The target is a core-binding (CB) domain-containing protein from Bacillus, with this sequence: MDFKTWLKNEGKREQTIQVYVRSVRQFMEWLQISHERNWNPNEISAKVIHEWIHHMQTIEKVAKPTINKRIASLKVYWSYLIEQRIAIYDPTKKIKIKRISRLEDTPRWLNDMEQVKLLNLIRREENEWKRKRNMAMVRLMLQAGLRISEVVNLEI

The starting binder is an antibody Fv: VH: QVQLVQSGAEVKKPGASVKVSCKASGYIFYDLIIHWVRQAPGQGLEWVGWINLDNNYTFYAQKFRGRVTMTRDTSISTAYMELSRLRSDDTAVYYCARYVLPEDGGGGWLGPWGRGTLVTVSS VL: QAVLTQPPSVSGAPGQRVTISCTGSSSNTVNFKYIHWYQQLPGTAPKLLIYENNKRPSGVPDRFSGSKSGTSASLAITGLQAEDEADYYCQSFGTNLFITVFGGGTQLTVL

Folding the sequences together gives this model.
Amino acid sequence: MDFKTWLKNEGKREQTIQVYVRSVRQFMEWLQISHERNWNPNEISAKVIHEWIHHMQTIEKVAKPTINKRIASLKVYWSYLIEQRIAIYDPTKKIKIKRISRLEDTPRWLNDMEQVKLLNLIRREENEWKRKRNMAMVRLMLQAGLRISEVVNLEI
Amino acid sequence: QVQLVQSGAEVKKPGASVKVSCKASGYIFYDLIIHWVRQAPGQGLEWVGWINLDNNYTFYAQKFRGRVTMTRDTSISTAYMELSRLRSDDTAVYYCARYVLPEDGGGGWLGPWGRGTLVTVSS
Amino acid sequence: QAVLTQPPSVSGAPGQRVTISCTGSSSNTVNFKYIHWYQQLPGTAPKLLIYENNKRPSGVPDRFSGSKSGTSASLAITGLQAEDEADYYCQSFGTNLFITVFGGGTQLTVL
């Protein structure tokens, strides 16, 4: 059973399947360029996967959220390989997915000056309905500690 | 250091079964693959199969399929090999060994080894 | 079928150099990325002697060395000593790494 079919049988949505399949293809392509041999899952160590992560960080300059998604896709792929008895061990087991710090990444909480600026821009909106909606959105973010992305989803 | 401690010698009649144990000590039980290798008197090493103690998967040499079963008990860090329908040519020392994966991937080596368990099958 | 072939026996005098060959049946049946070697002294379990073609574990004297070329590997022992009298096995895998393959073993006699 191929990986795509296995993901469908696991109940994954088509959009998620495409992400996993693409991420695995990207790893295989990098592996072919960097190692001179045909891919064999039982020849892949955690060290090889760390080399790929390093390459994405330093050469390709891939964003941390994308790297984390690609690592998660590899973990799912090795679960498939082990279940199909294609792989003997899982080299991804001890590889950690690093969290994105609110202090280092977007979205982040606004400081007092940024909040004042945002509230002043909202007050300039001449359409009363839009102004009231935008003020409610920002108040939800500030009072509940919601991230900007969470507040945007509430509008939708 | 990992050490592998095997069960004692066994004498069996043809048609019986034997179950050999291999206890890992001084190391974390997780992420262990244990190989079983036998050696008949005056003969070379013969690979029997392996068990992955993390996921309980096994793979047996074709010669032993249908007669060998490898199991684990993670609570006591112990792997087992059971061989059924014993014949006189099953008389051998049965070793367990830890599989060690190379850092760069590829096929690993076996070590440390247990001291072996002599199984004698005689009528 | 994946097979590793070794000479059944070799011999040498103390102080001499001996080599033990390990030849695979083909690159289509045997994985030749890594060959490992074991020493088995009489009445004992095998012990890792050489790993990853040419690396020595701690405690193995440098008079033991390994090499690999194509589908063939060699163990060399220089300055042969009486305690080197043992059986020697090479080891690799089938191409998919599920199947472990041992050579038939070589009995080294020190004259």

The site on the target includes a polar stretch (Asn42, Glu43, Ser45, Lys47), a largely hydrophobic patch (Ile82, Ile86, Ile88, Tyr89) with Arg85 beside it, and a basic pair (Lys93, Lys94). Binder residues are marked VH or VL, and numbering runs sequentially along each chain, not by an antibody scheme. Each design makes one replacement in the template, the best design so far. All structures and effects on binding here are a model's predictions, not measurements.

Q: Is binding gained or reduced with tyrosine in place of VH Glu103, in CDR-H3?

A: Reduced, by prediction. VH Glu103 lies against target Lys47 and hydrogen bonds through its backbone to target Ser45. The tyrosine design cannot be placed reliably, so its contacts are unknown. A bulky, neutral ring may suit this spot beside a lysine less well than an acid does. The starting binder remains the template.

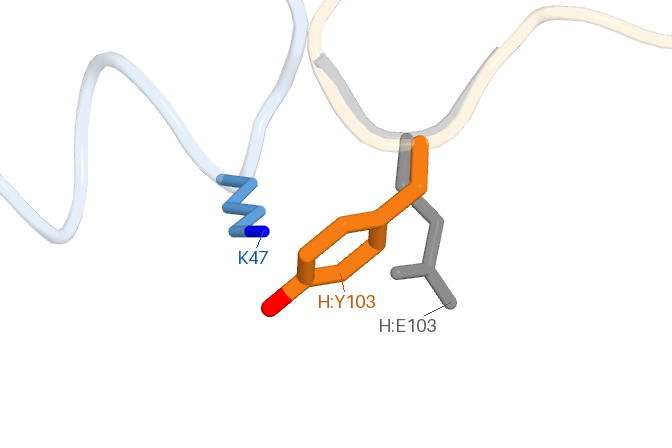
Tyrosine (orange) in place of VH Glu103 (gray), laid onto the template's pose, with target Lys47 in blue. These views use one predicted model apiece and draw its polar contacts as dashes; the description keeps to bonds found in a majority of the models.

Q: Is asparagine in place of VH Tyr57, in CDR-H2, affinity-enhancing, affinity-reducing or neutral?

A: Strongly affinity-enhancing, as modelled. The tyrosine rests on target Ile82, whereas asparagine hydrogen bonds to that residue's backbone and lies against target Arg85. Elsewhere, VH Asn55 meets target Ile82 and VL Phe98 meets target Arg85, and VH Asp104 is no longer close to the like charge of target Glu51. Two links are lost, from VH Asp31 to target Lys94 and from VH Gly106 to target Glu43. Such scattered changes suggest that removing the ring lets the binder settle differently. This design becomes the template.

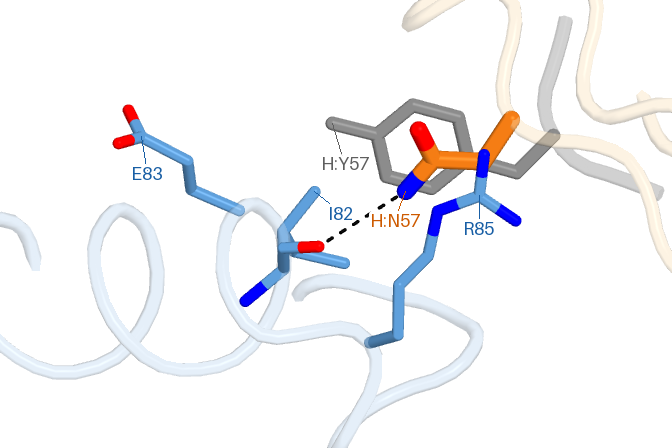
Asparagine in place of VH Tyr57, with target Ile82, Glu83 and Arg85.

Q: Does asparagine in place of VH Tyr30, in CDR-H1, favour or disfavour binding?

A: It favours binding in the model. The tyrosine touches target Lys93, while asparagine has no lasting contact. The gains lie elsewhere: VH Phe29 meets target Lys94, VL Leu97 meets target Glu43, and the backbone of VL Thr95 hydrogen bonds to target Asn40. The benefit is therefore probably indirect. The replacement is carried forward.

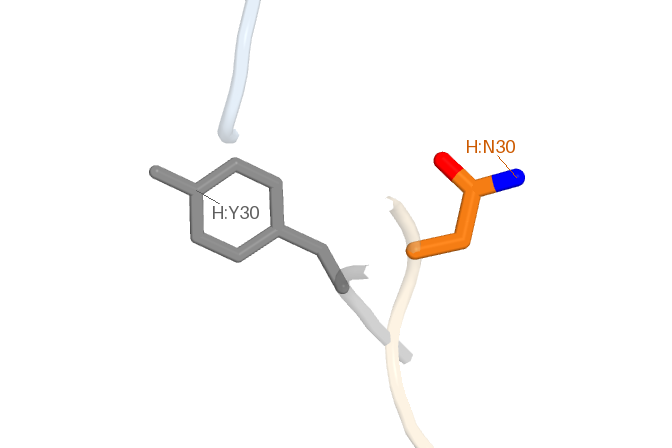
Asparagine in place of VH Tyr30, with the old binder laid onto the new pose and no target residue near enough to draw.

Q: True or false: proline in place of VH Asp31, in CDR-H1, strengthens binding.

A: False; predicted binding gets weaker. The aspartate forms a salt bridge with target Lys93. Proline touches target Tyr89 instead, and VH Phe29 loses its contact with target Lys94. A nonpolar contact seems a poor exchange for the charge pair, and the template keeps its aspartate.

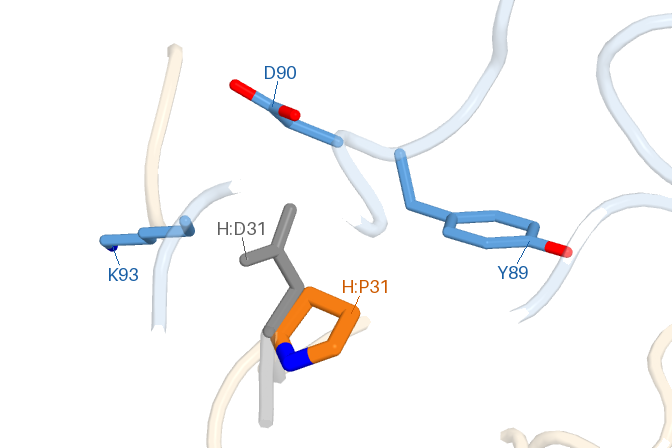
Proline in place of VH Asp31, with target Tyr89, Asp90 and Lys93.

Q: True or false: with leucine in place of VL Phe98, in CDR-L3, the design binds less tightly than the template.

A: False; it is predicted to bind more tightly. Phenylalanine contacts target Ile86 and Ile88, and leucine only Ile88. However, VH Ile33 now also reaches Ile88, and the backbones of VH Phe29 and VH Gly105 gain hydrogen bonds to target Lys94 and Ser45, respectively. Hydrogen bonds from VL Asn31 to target Glu43 and from VL Thr95 to target Asn40 disappear. A smaller hydrophobic side chain may let the VH loops seat better. This is the new template.

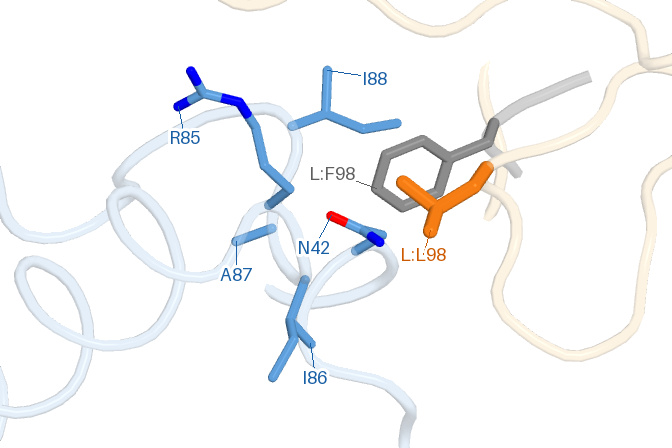
Leucine in place of VL Phe98, with target Asn42, Arg85, Ile86, Ala87 and Ile88.

Q: What is the verdict on lysine in place of VH Asn57: tighter, looser or the same binding?

A: About the same, as computed. In the template, asparagine hydrogen bonds to both the backbone of target Ile82 and target Arg85. Lysine gives up these bonds and brings a positive charge near Arg85, but lies against Ile82. That packing may compensate, so the hydrogen bonds do not appear essential. Asparagine stays.

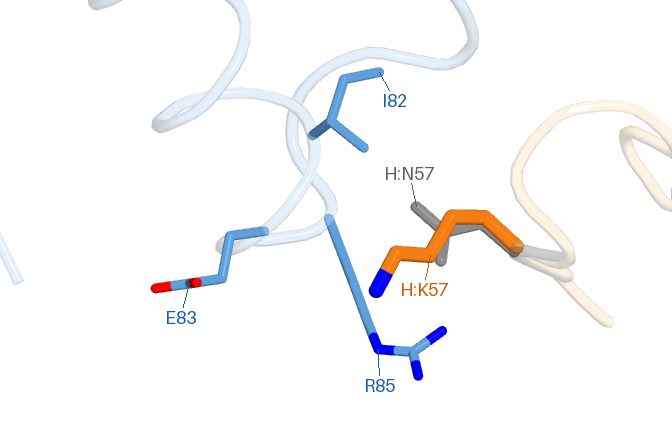
Lysine in place of VH Asn57, with target Ile82, Glu83 and Arg85.

Q: Is binding gained or reduced with isoleucine in place of VH Leu101, in CDR-H3?

A: Neither; predicted binding is essentially unchanged. Both isomers sit against target Tyr89, whose ring seems to accept either branching pattern in a hydrophobic partner of this size. The template retains leucine.

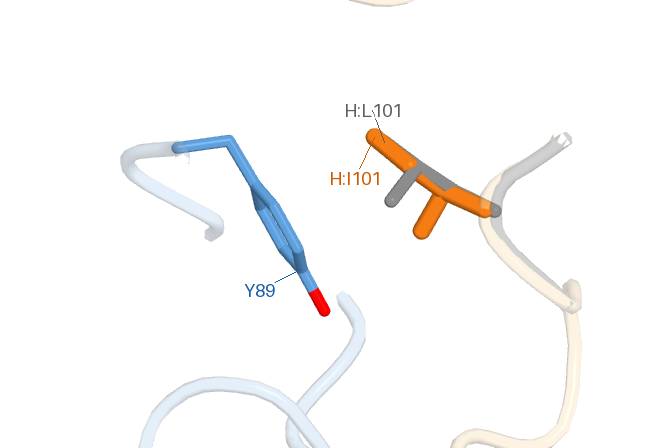
Isoleucine in place of VH Leu101, with target Tyr89.

Q: Is glycine in place of VH Asp104, in CDR-H3, affinity-enhancing, affinity-reducing or neutral?

A: Roughly neutral, by prediction. Aspartate lies against target Lys47 and forms a salt bridge with it, while glycine only grazes target Trp39, Ser45, Lys47 and Val48. The bridge apparently adds little overall, as can happen when pairing two charges costs them their contact with water. The template is unchanged.

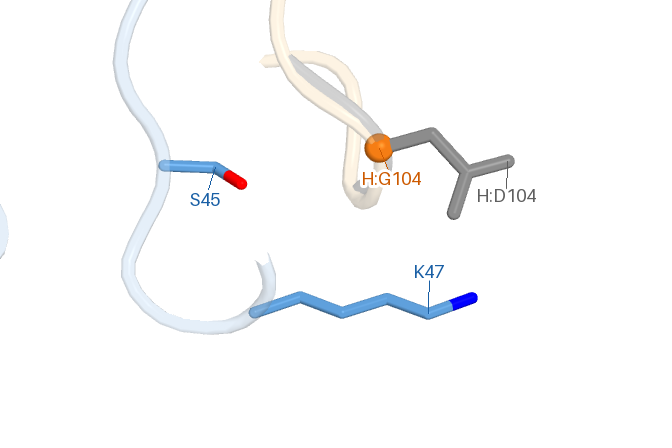
Glycine in place of VH Asp104, with target Ser45 and Lys47.

Q: Does tyrosine in place of VH Asp31 favour or disfavour binding?

A: It strongly disfavours modelled binding. Tyrosine rests on target Tyr89 and hydrogen bonds to the backbone of target Asp90. But target Lys93 loses its salt bridges with both VH Asp31 and VH Asp54, and VH Phe29 no longer lies against target Lys94. As with proline, new contacts seem unable to repay a weakened hold on the two lysines. Aspartate is kept.

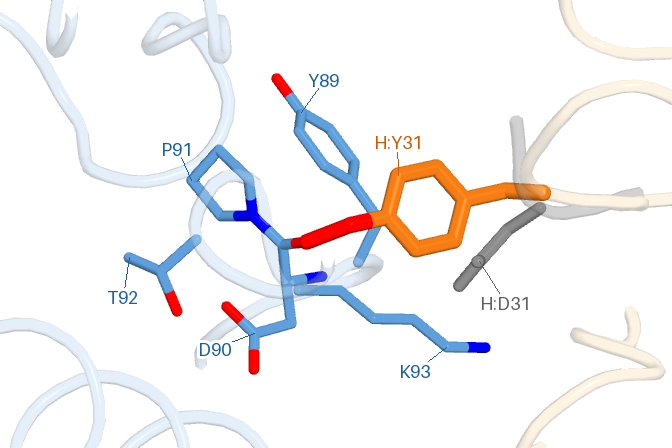
Tyrosine in place of VH Asp31, with target Tyr89 through Lys93.

Q: True or false: asparagine in place of VH Gly106, in CDR-H3, strengthens binding.

A: False; binding is expected to be much weaker. In this template, glycine makes a backbone-to-backbone hydrogen bond with target Glu43. Asparagine holds no stable contact, and VL Tyr34 loses both its hydrogen bond and its packing with Glu43, although VL Asn31 gains a hydrogen bond there. A side chain may crowd this junction or disturb a loop shape that glycine allows. The design is set aside.

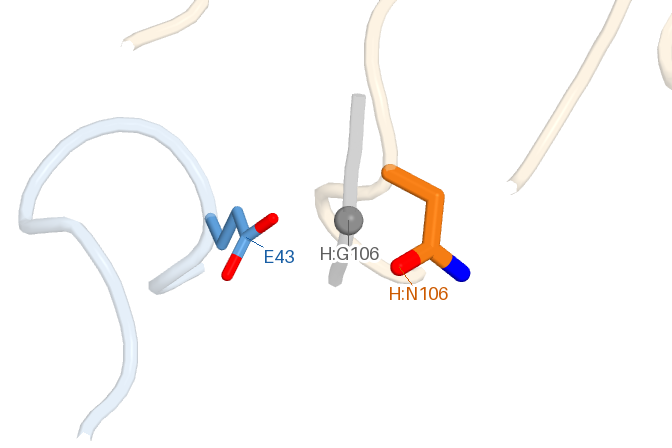
Asparagine in place of VH Gly106, with target Glu43.

Q: True or false: with aspartate in place of VH Asn57, the design binds less tightly than the template.

A: True, it binds less tightly in the model. Aspartate might seem a natural partner for target Arg85, yet it loses asparagine's hydrogen bonds and only brushes Arg85 and target Ile82. Since lysine is tolerated, staying in contact probably matters more here than complementary charge. Asparagine remains.

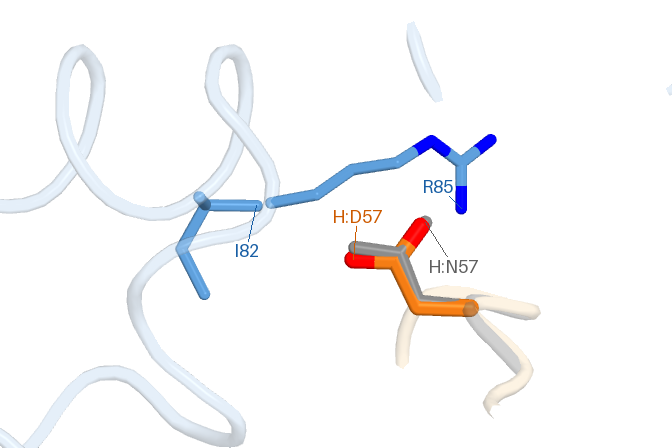
Aspartate in place of VH Asn57, the old binder laid onto the new pose, with target Ile82 and Arg85.

Q: What is the verdict on lysine in place of VH Gly106: tighter, looser or the same binding?

A: Looser, as predicted. Despite its opposite charge, lysine finds no lasting contact with target Glu43. The backbone bond to Glu43 goes, as do the contacts VL Tyr34 makes with it and the bond from VH Gly105 to target Ser45. Two different side chains cause similar losses, suggesting that the position is best left without one. Glycine stays.

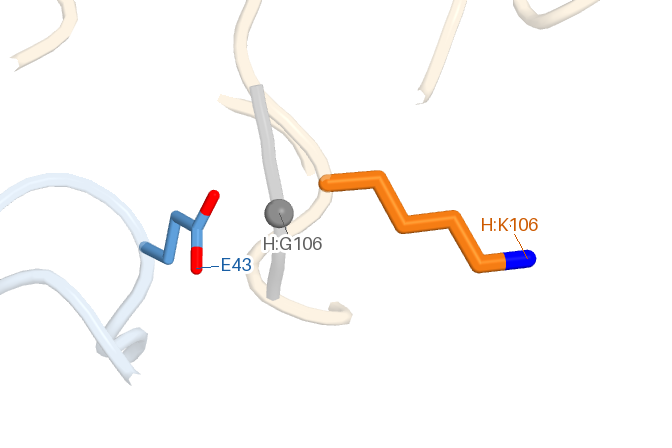
Lysine in place of VH Gly106, with target Glu43.

Q: Is binding gained or reduced with isoleucine in place of VL Leu98?

A: Neither; computed binding is about equal. The contact shifts from target Ile88 to target Ile86, apparently trading one hydrophobic partner for a comparable one. The template keeps leucine.

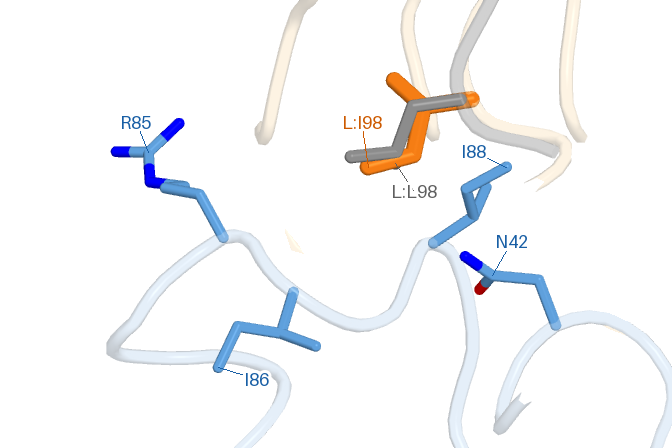
Isoleucine in place of VL Leu98, with target Asn42, Arg85, Ile86 and Ile88.

Q: Is aspartate in place of VH Glu103 affinity-enhancing, affinity-reducing or neutral?

A: Essentially neutral in the model. The shorter acid no longer lies against target Lys47 but keeps the backbone hydrogen bond to target Ser45. The packing therefore seems dispensable, although the tyrosine result suggests limits on bulk or on losing the charge. Glutamate is retained.

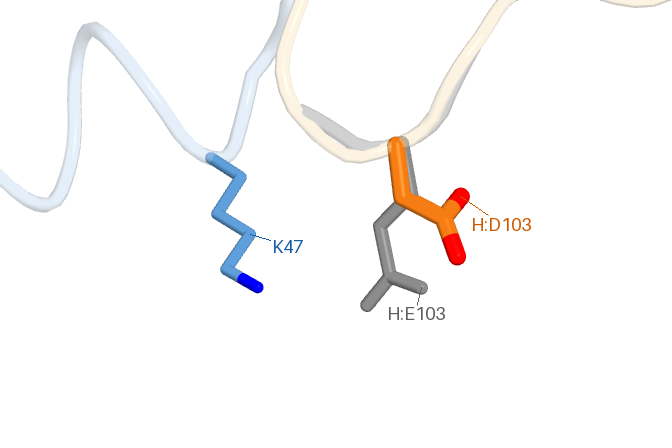
Aspartate in place of VH Glu103, with target Lys47.

Q: Does leucine in place of VH Gly105, in CDR-H3, favour or disfavour binding?

A: It is predicted to disfavour binding greatly. The glycine backbone hydrogen bonds to target Ser45. With leucine, no trustworthy bound arrangement emerges, so there are no new contacts to explain the loss. Plausibly the loop runs too close to the target to admit a large side chain. The template stands.

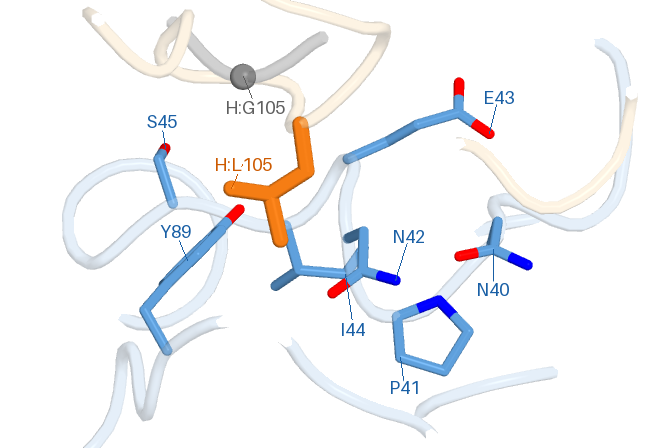
Leucine in place of VH Gly105, laid onto the template's pose, with target Asn40 through Ser45 and Tyr89.

The best design overall has asparagine in place of both VH Tyr30 and VH Tyr57, and leucine in place of VL Phe98. It is predicted to bind far better than the starting binder, with a confidently modelled interface. Its sequence is: VH: QVQLVQSGAEVKKPGASVKVSCKASGYIFNDLIIHWVRQAPGQGLEWVGWINLDNNNTFYAQKFRGRVTMTRDTSISTAYMELSRLRSDDTAVYYCARYVLPEDGGGGWLGPWGRGTLVTVSS VL: QAVLTQPPSVSGAPGQRVTISCTGSSSNTVNFKYIHWYQQLPGTAPKLLIYENNKRPSGVPDRFSGSKSGTSASLAITGLQAEDEADYYCQSFGTNLLITVFGGGTQLTVL

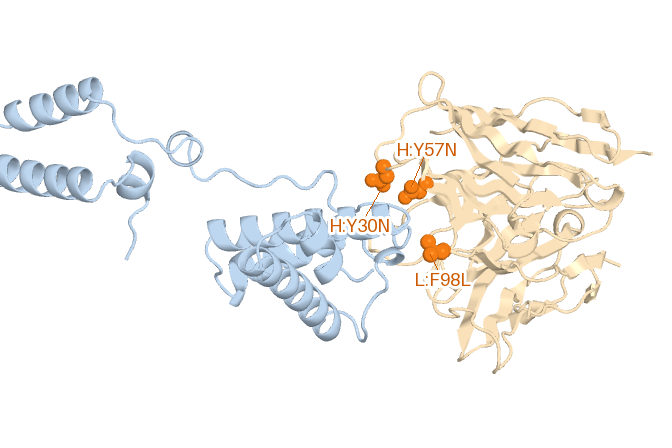
The whole final complex, with the target pale blue, the binder pale orange and the side chains that differ from the start as orange spheres.

At the target's basic pair, the predictions favour acids at VH 31 and VH 54 facing Lys93, with VH Phe29 against Lys94. On the hydrophobic patch, VH Ile33, VH Trp50, VH Leu101 and VL Leu98 cover target Ile88 and Tyr89, and either leucine or isoleucine serves at the last two binder positions. VH Asn52 and VH Asn55 hydrogen bond to the Ile88 backbone, while asparagine or lysine at VH 57 keeps contact with target Ile82.

Along the polar stretch, the predictions favour glycines at VH 105 and VH 106, whose backbones bond to target Ser45 and Glu43, with VL Tyr34 also holding Glu43. Either acid suits VH 103, and the salt bridge from VH Asp104 appears optional. The choices to avoid, by these predictions, are tyrosine at VH 30, 57 or 103, phenylalanine at VL 98, aspartate at VH 57, loss of the acid at VH 31, and side chains on those two glycines.